# Fitting a minibinder to the helical face of Csm2

The surface this binder covers on Csm2, a CRISPR system Cms protein from Chloroflexota, is made of helices, with arginines and lysines set among hydrophobic side chains. The binder is a 93-residue miniprotein. All structures and binding outcomes here come from computation, and none has been measured.

Target sequence: MAKPGTSPTGASKGSPPAAGANPSQERQAIFQIIQNGDYATLVERAEQLGRELAAQRLTTSQIRNVFGEVKRLQMRFDANRLRMLKPKLAYMGARAGTGGQKLREVLTSAVDAVFSGNPTEQETLQRFQRMVDFFEAILAYHKAFGGRDR

Starting binder: MPEWIRIAKRLVRRLLRELREGGPGDYEEYKELVEEAAEELMELARGMKDPSEVFKAASFIFDLEEFLDFYEEGDYEEAENLLRFMERELERE

The two are predicted to dock like this:
Amino acid sequence: MAKPGTSPTGASKGSPPAAGANPSQERQAIFQIIQNGDYATLVERAEQLGRELAAQRLTTSQIRNVFGEVKRLQMRFDANRLRMLKPKLAYMGARAGTGGQKLREVLTSAVDAVFSGNPTEQETLQRFQRMVDFFEAILAYHKAFGGRDR
Amino acid sequence: MPEWIRIAKRLVRRLLRELREGGPGDYEEYKELVEEAAEELMELARGMKDPSEVFKAASFIFDLEEFLDFYEEGDYEEAENLLRFMERELERE
């Protein structure tokens, strides 16, 4: 007789895998946050990223140019200006070490998630708001975990 | 209304008034006001028990720092636009 023991409990109660530096899984989580409004994942990933960026000594000053561009878009949204954020991120990330490259990758994935799949204008604005929420949460955690101004 | 929101509203309204009346050249005064308020708000945030309230206060402090950056760059229109945006966000609280 091949009767094993009790049936397994297979229910997953955990969030998506968030630990580690797997770029594909991180990009997938960012898409889930931005496109589907998964705020539980947003908070969980923002905490992890904020801690990672602080540990890599990314400073608030190095973030501010990006934050200013995002804030301008939040005050007056323009889809083409948001698309142009990607080359700006590449330029800024090239100058800011490992933490800057990480922030660039995260925000580039978020911009990609905003535009992917032919969204309507209303969907684009909704996704952009989630990108803003995500970015601000990352910055809040970065500050909380000892991120430096310089 | 939480105490930090009362402080934040008062600050934003003062900054809007002074920006219109003082104009360019008062950056060091604005910087001093922002730094004093940020310190007070950070102290209040350390006593907060609700993480969502802490994050809202932190977001407001980030916006104050961005106001100073716009002003230092000479983008006074965007500095004022940001203060009005912040005022609207605070009224929703």
């Amino acid at each position: 007789m091949a009767k094993p023991g009790t049936s397994p409990t297979g229910a997953s109660k955990g969030s998506p895998p968030a630990a580690g530096a797997n770029p594909s899984q991180e990009r997938q989580a960012i898409f889930q946050i931005i496109q589907n409004g998964d705020y539980a994942t947003l908070v969980e990933r923002a905490e992890q990223l904020g801690r990672e960026l602080a540990a890599q000594r990314l400073t608030t000053s190095q973030i501010r140019n990006v934050f200013g561009e995002v804030k301008r878009l939040q005050m007056r949204f323009d889809a083409n200006r948001l698309r142009m954020l990607k080359p700006k991120l590449a330029y800024m990330g090239a100058r800011a070490g490992t933490g800057g490259q990480k922030l660039r990758e995260v925000l580039t994935s978020a911009v990609d998630a905003v535009f992917s799949g032919n969204p309507t204008e209303q969907e684009t604005l909704q996704r952009f708001q989630r990108m803003v929420d995500f970015f601000e949460a990352i910055l809040a955690y970065h500050k909380a975990f000892g991120g430096r101004d310089r | 209304m939480p105490e930090w929101i009362r402080i934040a509203k008062r600050l934003v309204r003062r900054l809007l008034r002074e920006l219109r009346e003082g104009g360019p050249g008062d950056y060091e005064e604005y910087k001093e006001l922002v730094e004093e308020a940020a310190e007070e708000l950070m102290e209040l945030a350390r006593g907060m028990k609700d993480p969502s309230e802490v994050f809202k206060a932190a977001s407001f402090i980030f916006d104050l720092e961005e106001f100073l950056d716009f002003y230092e760059e000479g983008d006074y229109e965007e500095a004022e636009n940001l203060l009005r945006f912040m005022e609207r966000e605070l009224e929703r609280e």

At the start, binder helix 3 lays F62 against target F67, L139 and A140, and F70 against target R72 and M75. From helix 4, binder L82 and F85 also reach target M75, while acidic side chains pair with the target's basic ones. Each round makes substitutions in the working design, meaning the best binder so far, and is compared with it.

## Helix 3 and the neighbouring helix 4

Round 1 tries D63N/F70S/E78D/N81G, and the modelled interaction gets much weaker. Binder D63 and E78 start with salt bridges to target K71 and R76, and the variant has no reliable placement from which to read new contacts. Losing the F70 ring or putting a flexible glycine in helix 4 could each be costly.

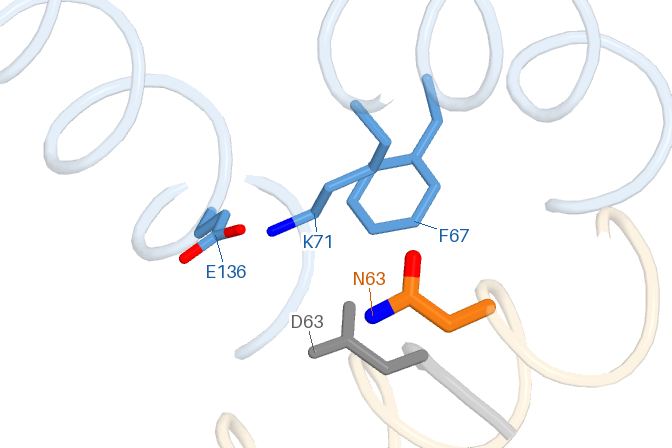
D63N beside target F67, K71 and E136, with the old side chain gray, the new one orange and target residues blue. In every panel, a dashed line is a polar contact in that particular model; only those that persist from model to model count as bonds in the text.

Round 2, F62E/E65Y/E66I/L82Y, is predicted to impair binding severely. The complex cannot be modelled with confidence. Plausibly, a carboxylate at binder position 62 suits the hydrophobic target F67 and L139 poorly, and tyrosine cannot replace the E65 salt bridges to target R64 and K143.

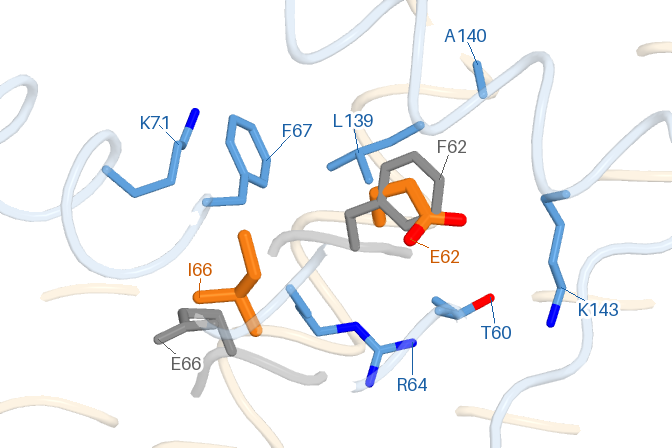
F62E and E66I near target R64, F67, L139 and A140.

In round 3, P51V/F62L is predicted to improve binding and becomes the working design. Binder L62 keeps target F67 and L139, trading A140 for E136, and binder E66 gains a salt bridge to target R64. Leucine may fit this patch better. Position 51 makes no lasting contact either way, though removing proline could steady the helix.

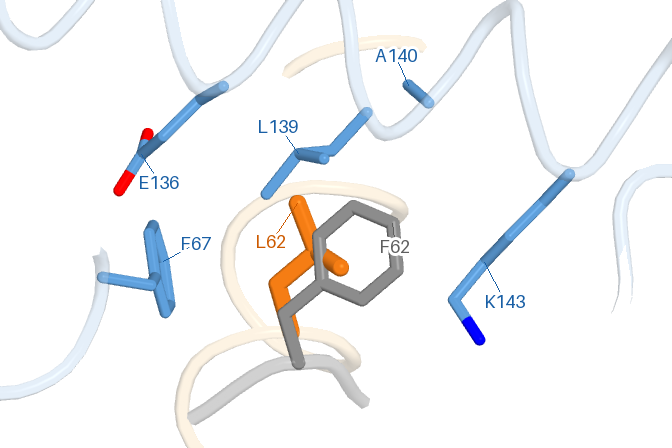
F62L with target F67, E136, L139 and A140.

Round 4 brings E66Y/E73Q, a predicted loss. Binder Y66 rests on target R64 and K71 in place of F67 and G68, and Q73 only grazes target R72. The salt bridges of both glutamates disappear, as does the contact of binder F70 with target G68, so the tyrosine may be too bulky here.

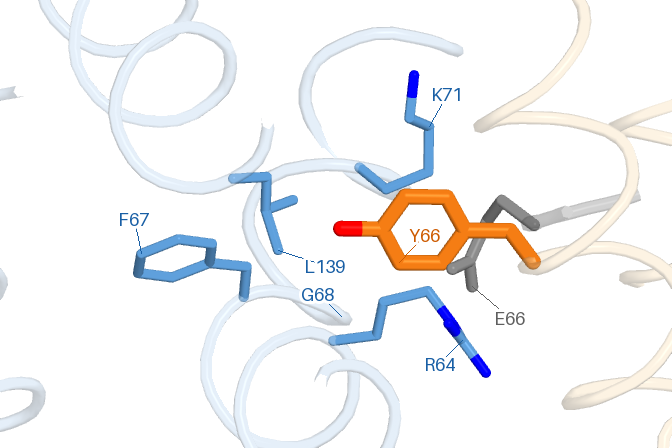
E66Y among target R64, F67, G68 and K71.

With A58G/L82I in round 5, the design is predicted to bind much worse. Binder I82 touches target K71 and M75 just as leucine does, position 58 gives up only a glancing contact with target A140, and binder F70 leaves target G68. These shifts hardly explain so large a drop; glycine may loosen helix 3.

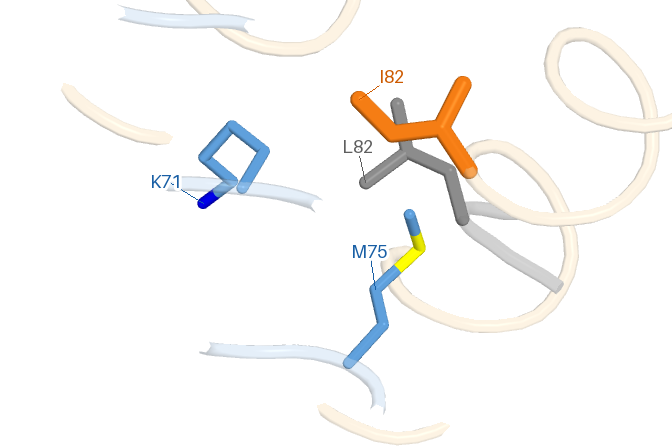
L82I next to target K71 and M75.

## The middle of helix 3 and its flanks

Round 6 tests L62E/E65Q and gives a large predicted loss. No dependable pose emerges. Glutamate again replaces a hydrophobic residue facing target F67 and L139, this time with likely repulsion from target E136 to consider as well, while glutamine removes the charge that pairs with target K143.

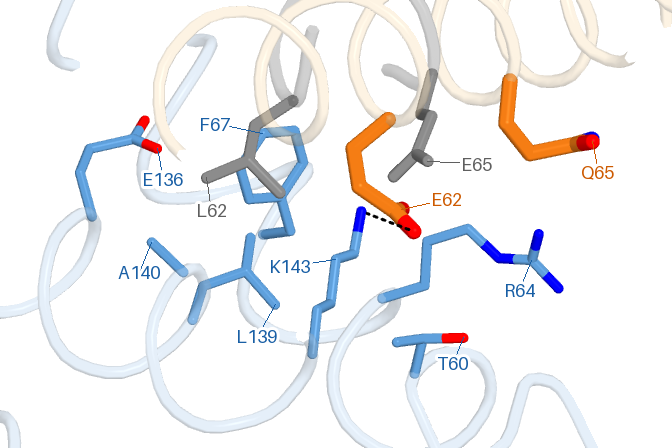
L62E and E65Q near target F67, E136, L139 and K143.

D63K/E66L/D75Y/F85I, in round 7, is predicted to be very harmful. The binder's position becomes uncertain. The substitutions remove the acids paired with target K71, R64 and R72, and shrink the side chain on target Q74 and M75. Lysine at binder position 63 might also repel K71.

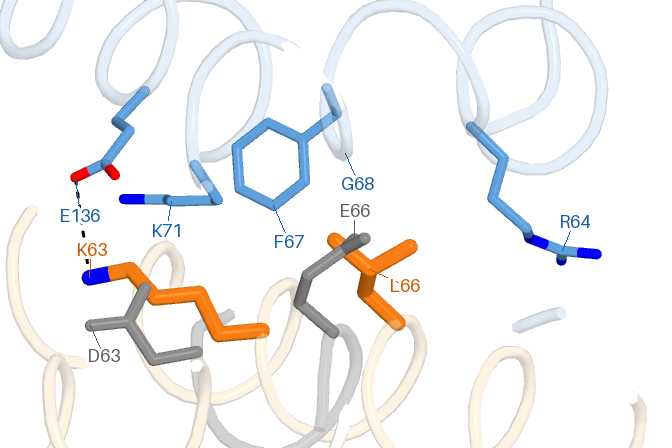
D63K and E66L facing target R64, F67, G68 and K71.

Round 8 introduces F55L/E66M, and the modelled interaction gets stronger, so both are carried forward. Binder M66 gives up the salt bridge to target R64 but lies across F67, G68 and K71, while binder D69 now packs against R64. Flexible, nonpolar methionine probably suits the shallow surface over a glycine. Binder L55 only brushes target V43 and A137, where phenylalanine meets A140 and Y141, and its share of the gain is unknown.

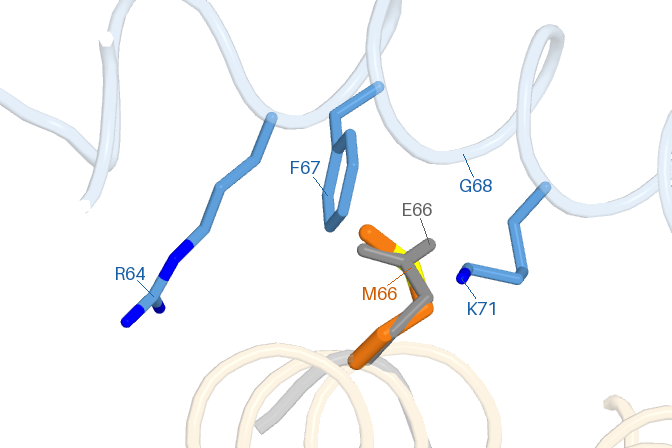
E66M with target R64, F67, G68 and K71.

For round 9, F70A/F85M, the result is a steep predicted loss. The rings that cover target G68 and R72 (binder F70) and target Q74 and M75 (binder F85) go together, and no trustworthy arrangement remains. Alanine is probably too short to bridge the gap, although methionine may contribute too.

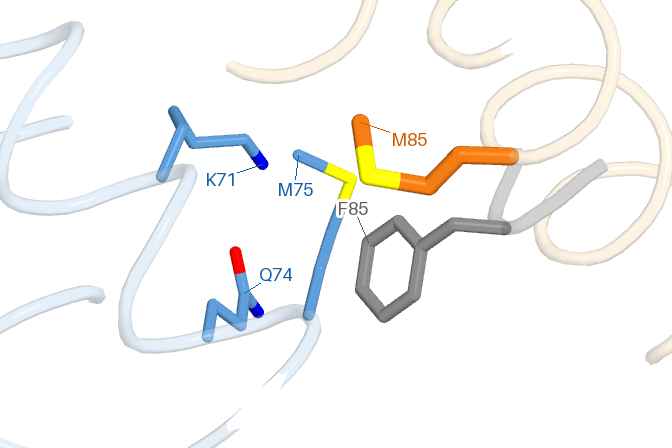
F85M beside target K71, Q74 and M75.

In round 10, D63H/D69L is predicted to bind far worse. Binder H63 hydrogen-bonds to target K71 and L69 still leans on target R64, but neither can keep its predecessor's salt bridge. Binder E65 also loses R64, and L82 loses K71. Leaving R64 without these acidic partners may be the main cost.

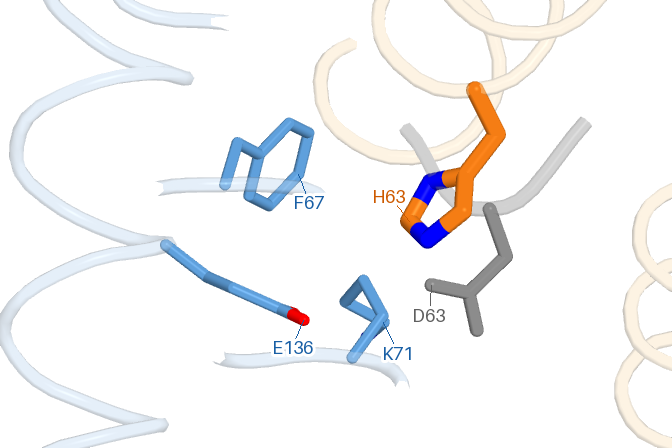
D63H near target F67, K71 and E136.

## The start of helix 3 and the charged rim

Round 11, P24G/S52R/S59A, is predicted to be helpful and updates the working design. Binder R52 reaches target Y39, which serine does not, and A59 swaps a hydrogen bond to target E136 for packing against it. Binder E65 loses its salt bridge to target R64, and loop position 24 stays off the interface. The extra reach and alanine's preference for helices could both help.

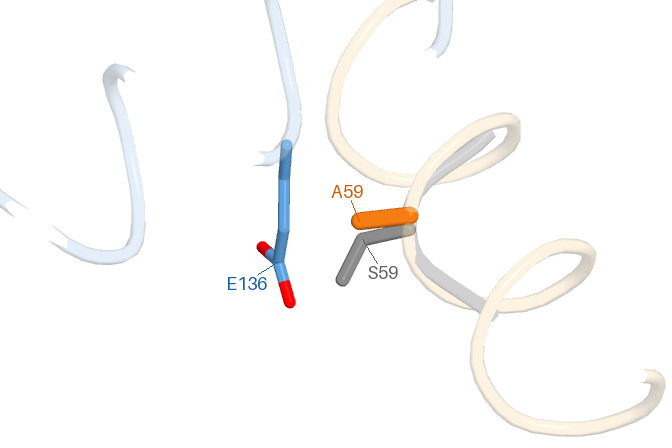
S59A next to target E136.

Round 12 makes R52A/E65D/E78Q, and the modelled interaction gets weaker. Binder A52 no longer reaches target Y39, the shorter D65 loses the salt bridge to target K143, and Q78 only skims target R72 and M75, where glutamate packs. The loss may be spread over these thinner contacts.

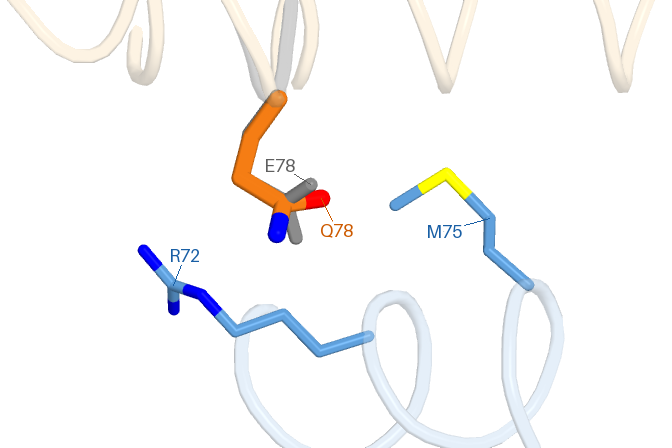
E78Q by target R72 and M75.

L11I/D63N/E65K/E78D gives a predicted gain in round 13 and is adopted. Binder N63 hydrogen-bonds to target K71 and still packs on it, without placing a negative charge beside target E136. Binder D78 forms a salt bridge to target R72, M66 regains target K71, and N81 settles on target M75. Binder I11 makes no steady contact, and K65 sits near the like-charged target K143, so the gain may come despite it. D63N and E78D also appear in round 1, which casts suspicion on F70S or N81G there, although the background differs.

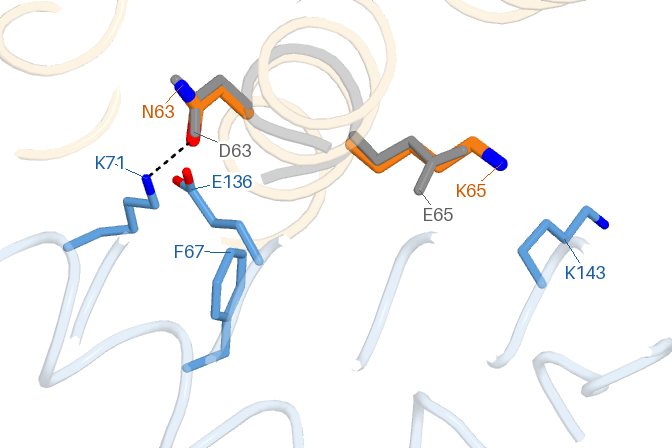
D63N and E65K with target K71, E136 and K143.

Round 14 tries V51A/L55F/L62K/E73D, which is predicted to impair binding greatly. Binder K62 still touches target F67 and L139 but loses E136, while A51, F55 and R52 have little or no hold on the target, and M66 leaves target K71. New salt bridges, from binder D73 and E72 to target R64 and from K65 to target D149, do not compensate. A charge on the hydrophobic patch is again a likely culprit.

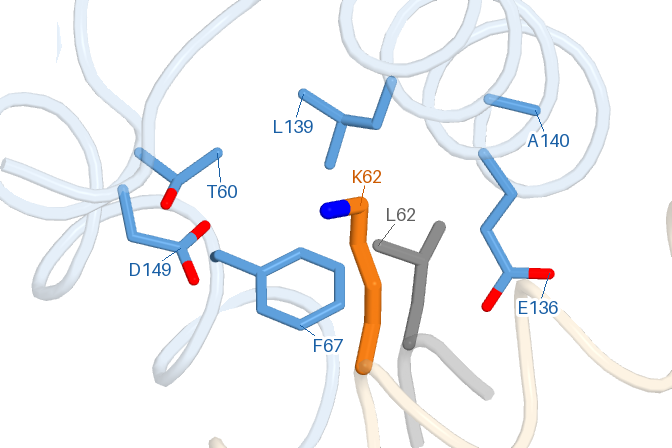
L62K among target F67, E136, L139 and A140.

## The aromatic residues and their neighbours

In round 15, R52N/A58I/F70N makes the modelled interaction far weaker. No convincing docked structure results. Small, polar asparagines replace the binder residues resting on target Y39 and on G68 and R72, and isoleucine may crowd target A140.

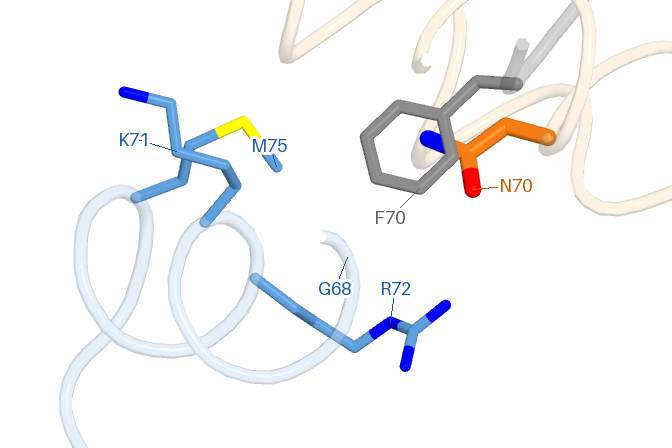
F70N near target G68, K71, R72 and M75.

Round 16, R52S/F85N, is predicted to be highly harmful. Binder S52 lets go of target Y39, and N85 scarcely meets target Q74 and M75. Binder L55 picks up target Y141 and E73 pairs with target R72, but L62 loses target E136, and N63 and M66 stop packing on target K71. This suggests that the outer contacts help seat the centre.

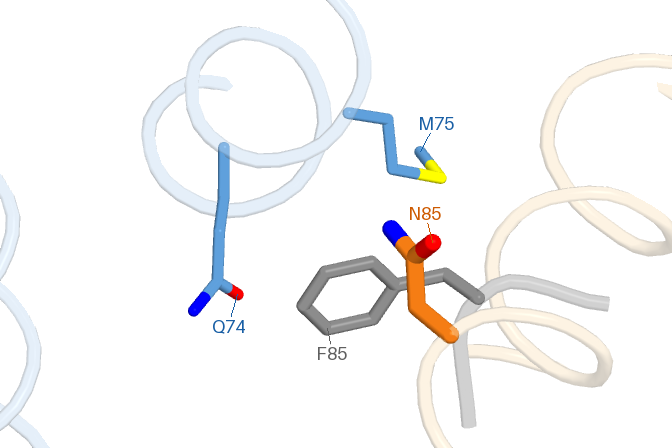
F85N beside target Q74 and M75.

With V51L/F70L/L82I/F85L, round 17 is predicted to bind much worse. Binder L51 gains packing on target V43, and L85 covers target K71, Q74 and M75, but L70 and I82 lose steady contact altogether. Binder L62 also slips off target E136, N63 stops packing on K71, and D75 loses its salt bridge to target R72. Hydrophobicity alone seems insufficient; shape and reach appear to matter.

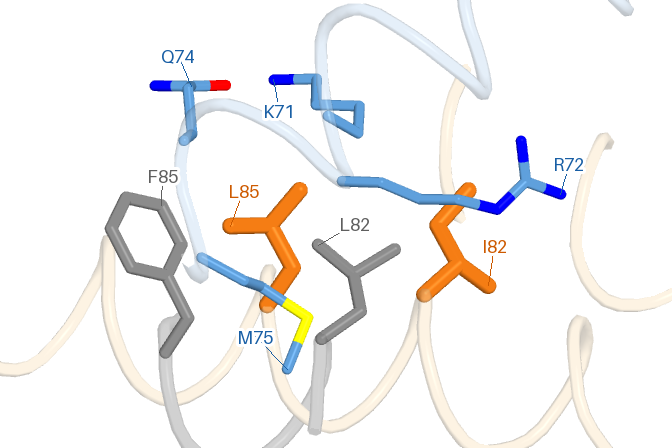
F85L and L82I with target K71, R72, Q74 and M75.

## What this surface wants

The best design overall comes from round 13 and carries the substitutions of rounds 3, 8, 11 and 13. It is predicted to bind far better than the start, with a confidently modelled interface.

Final binder: MPEWIRIAKRIVRRLLRELREGGGGDYEEYKELVEEAAEELMELARGMKDVREVLKAAAFILNLKMFLDFYEEGDYEDAENLLRFMERELERE

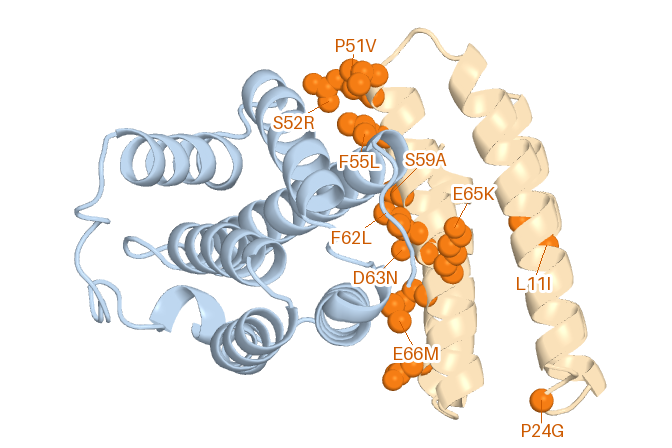
The final complex, with the target pale blue, the binder pale orange and side chains that differ from the start as orange spheres.

Every round changes several residues, so preferences at single positions are inferences. The predictions favor a nonpolar centre on the binder: L62 against target F67 and L139, and M66 across target F67, G68 and K71. They favor keeping binder F70 over target G68 and R72, with L82 and F85 on target M75. At the other end, binder R52 reaches target Y39, while L55 and A59 fit against target A137 and E136.

Around that centre, the predictions favor acids at binder 69, for target R64, and at 75 and 78, for target R72. Neutral N63 suits the spot between the oppositely charged target K71 and E136, and the salt bridge from binder 65 appears dispensable. On this evidence, avoid a charge at binder 62, smaller replacements for F70 or F85, isoleucine at 82, shortening R52 and new glycines within the binding helices.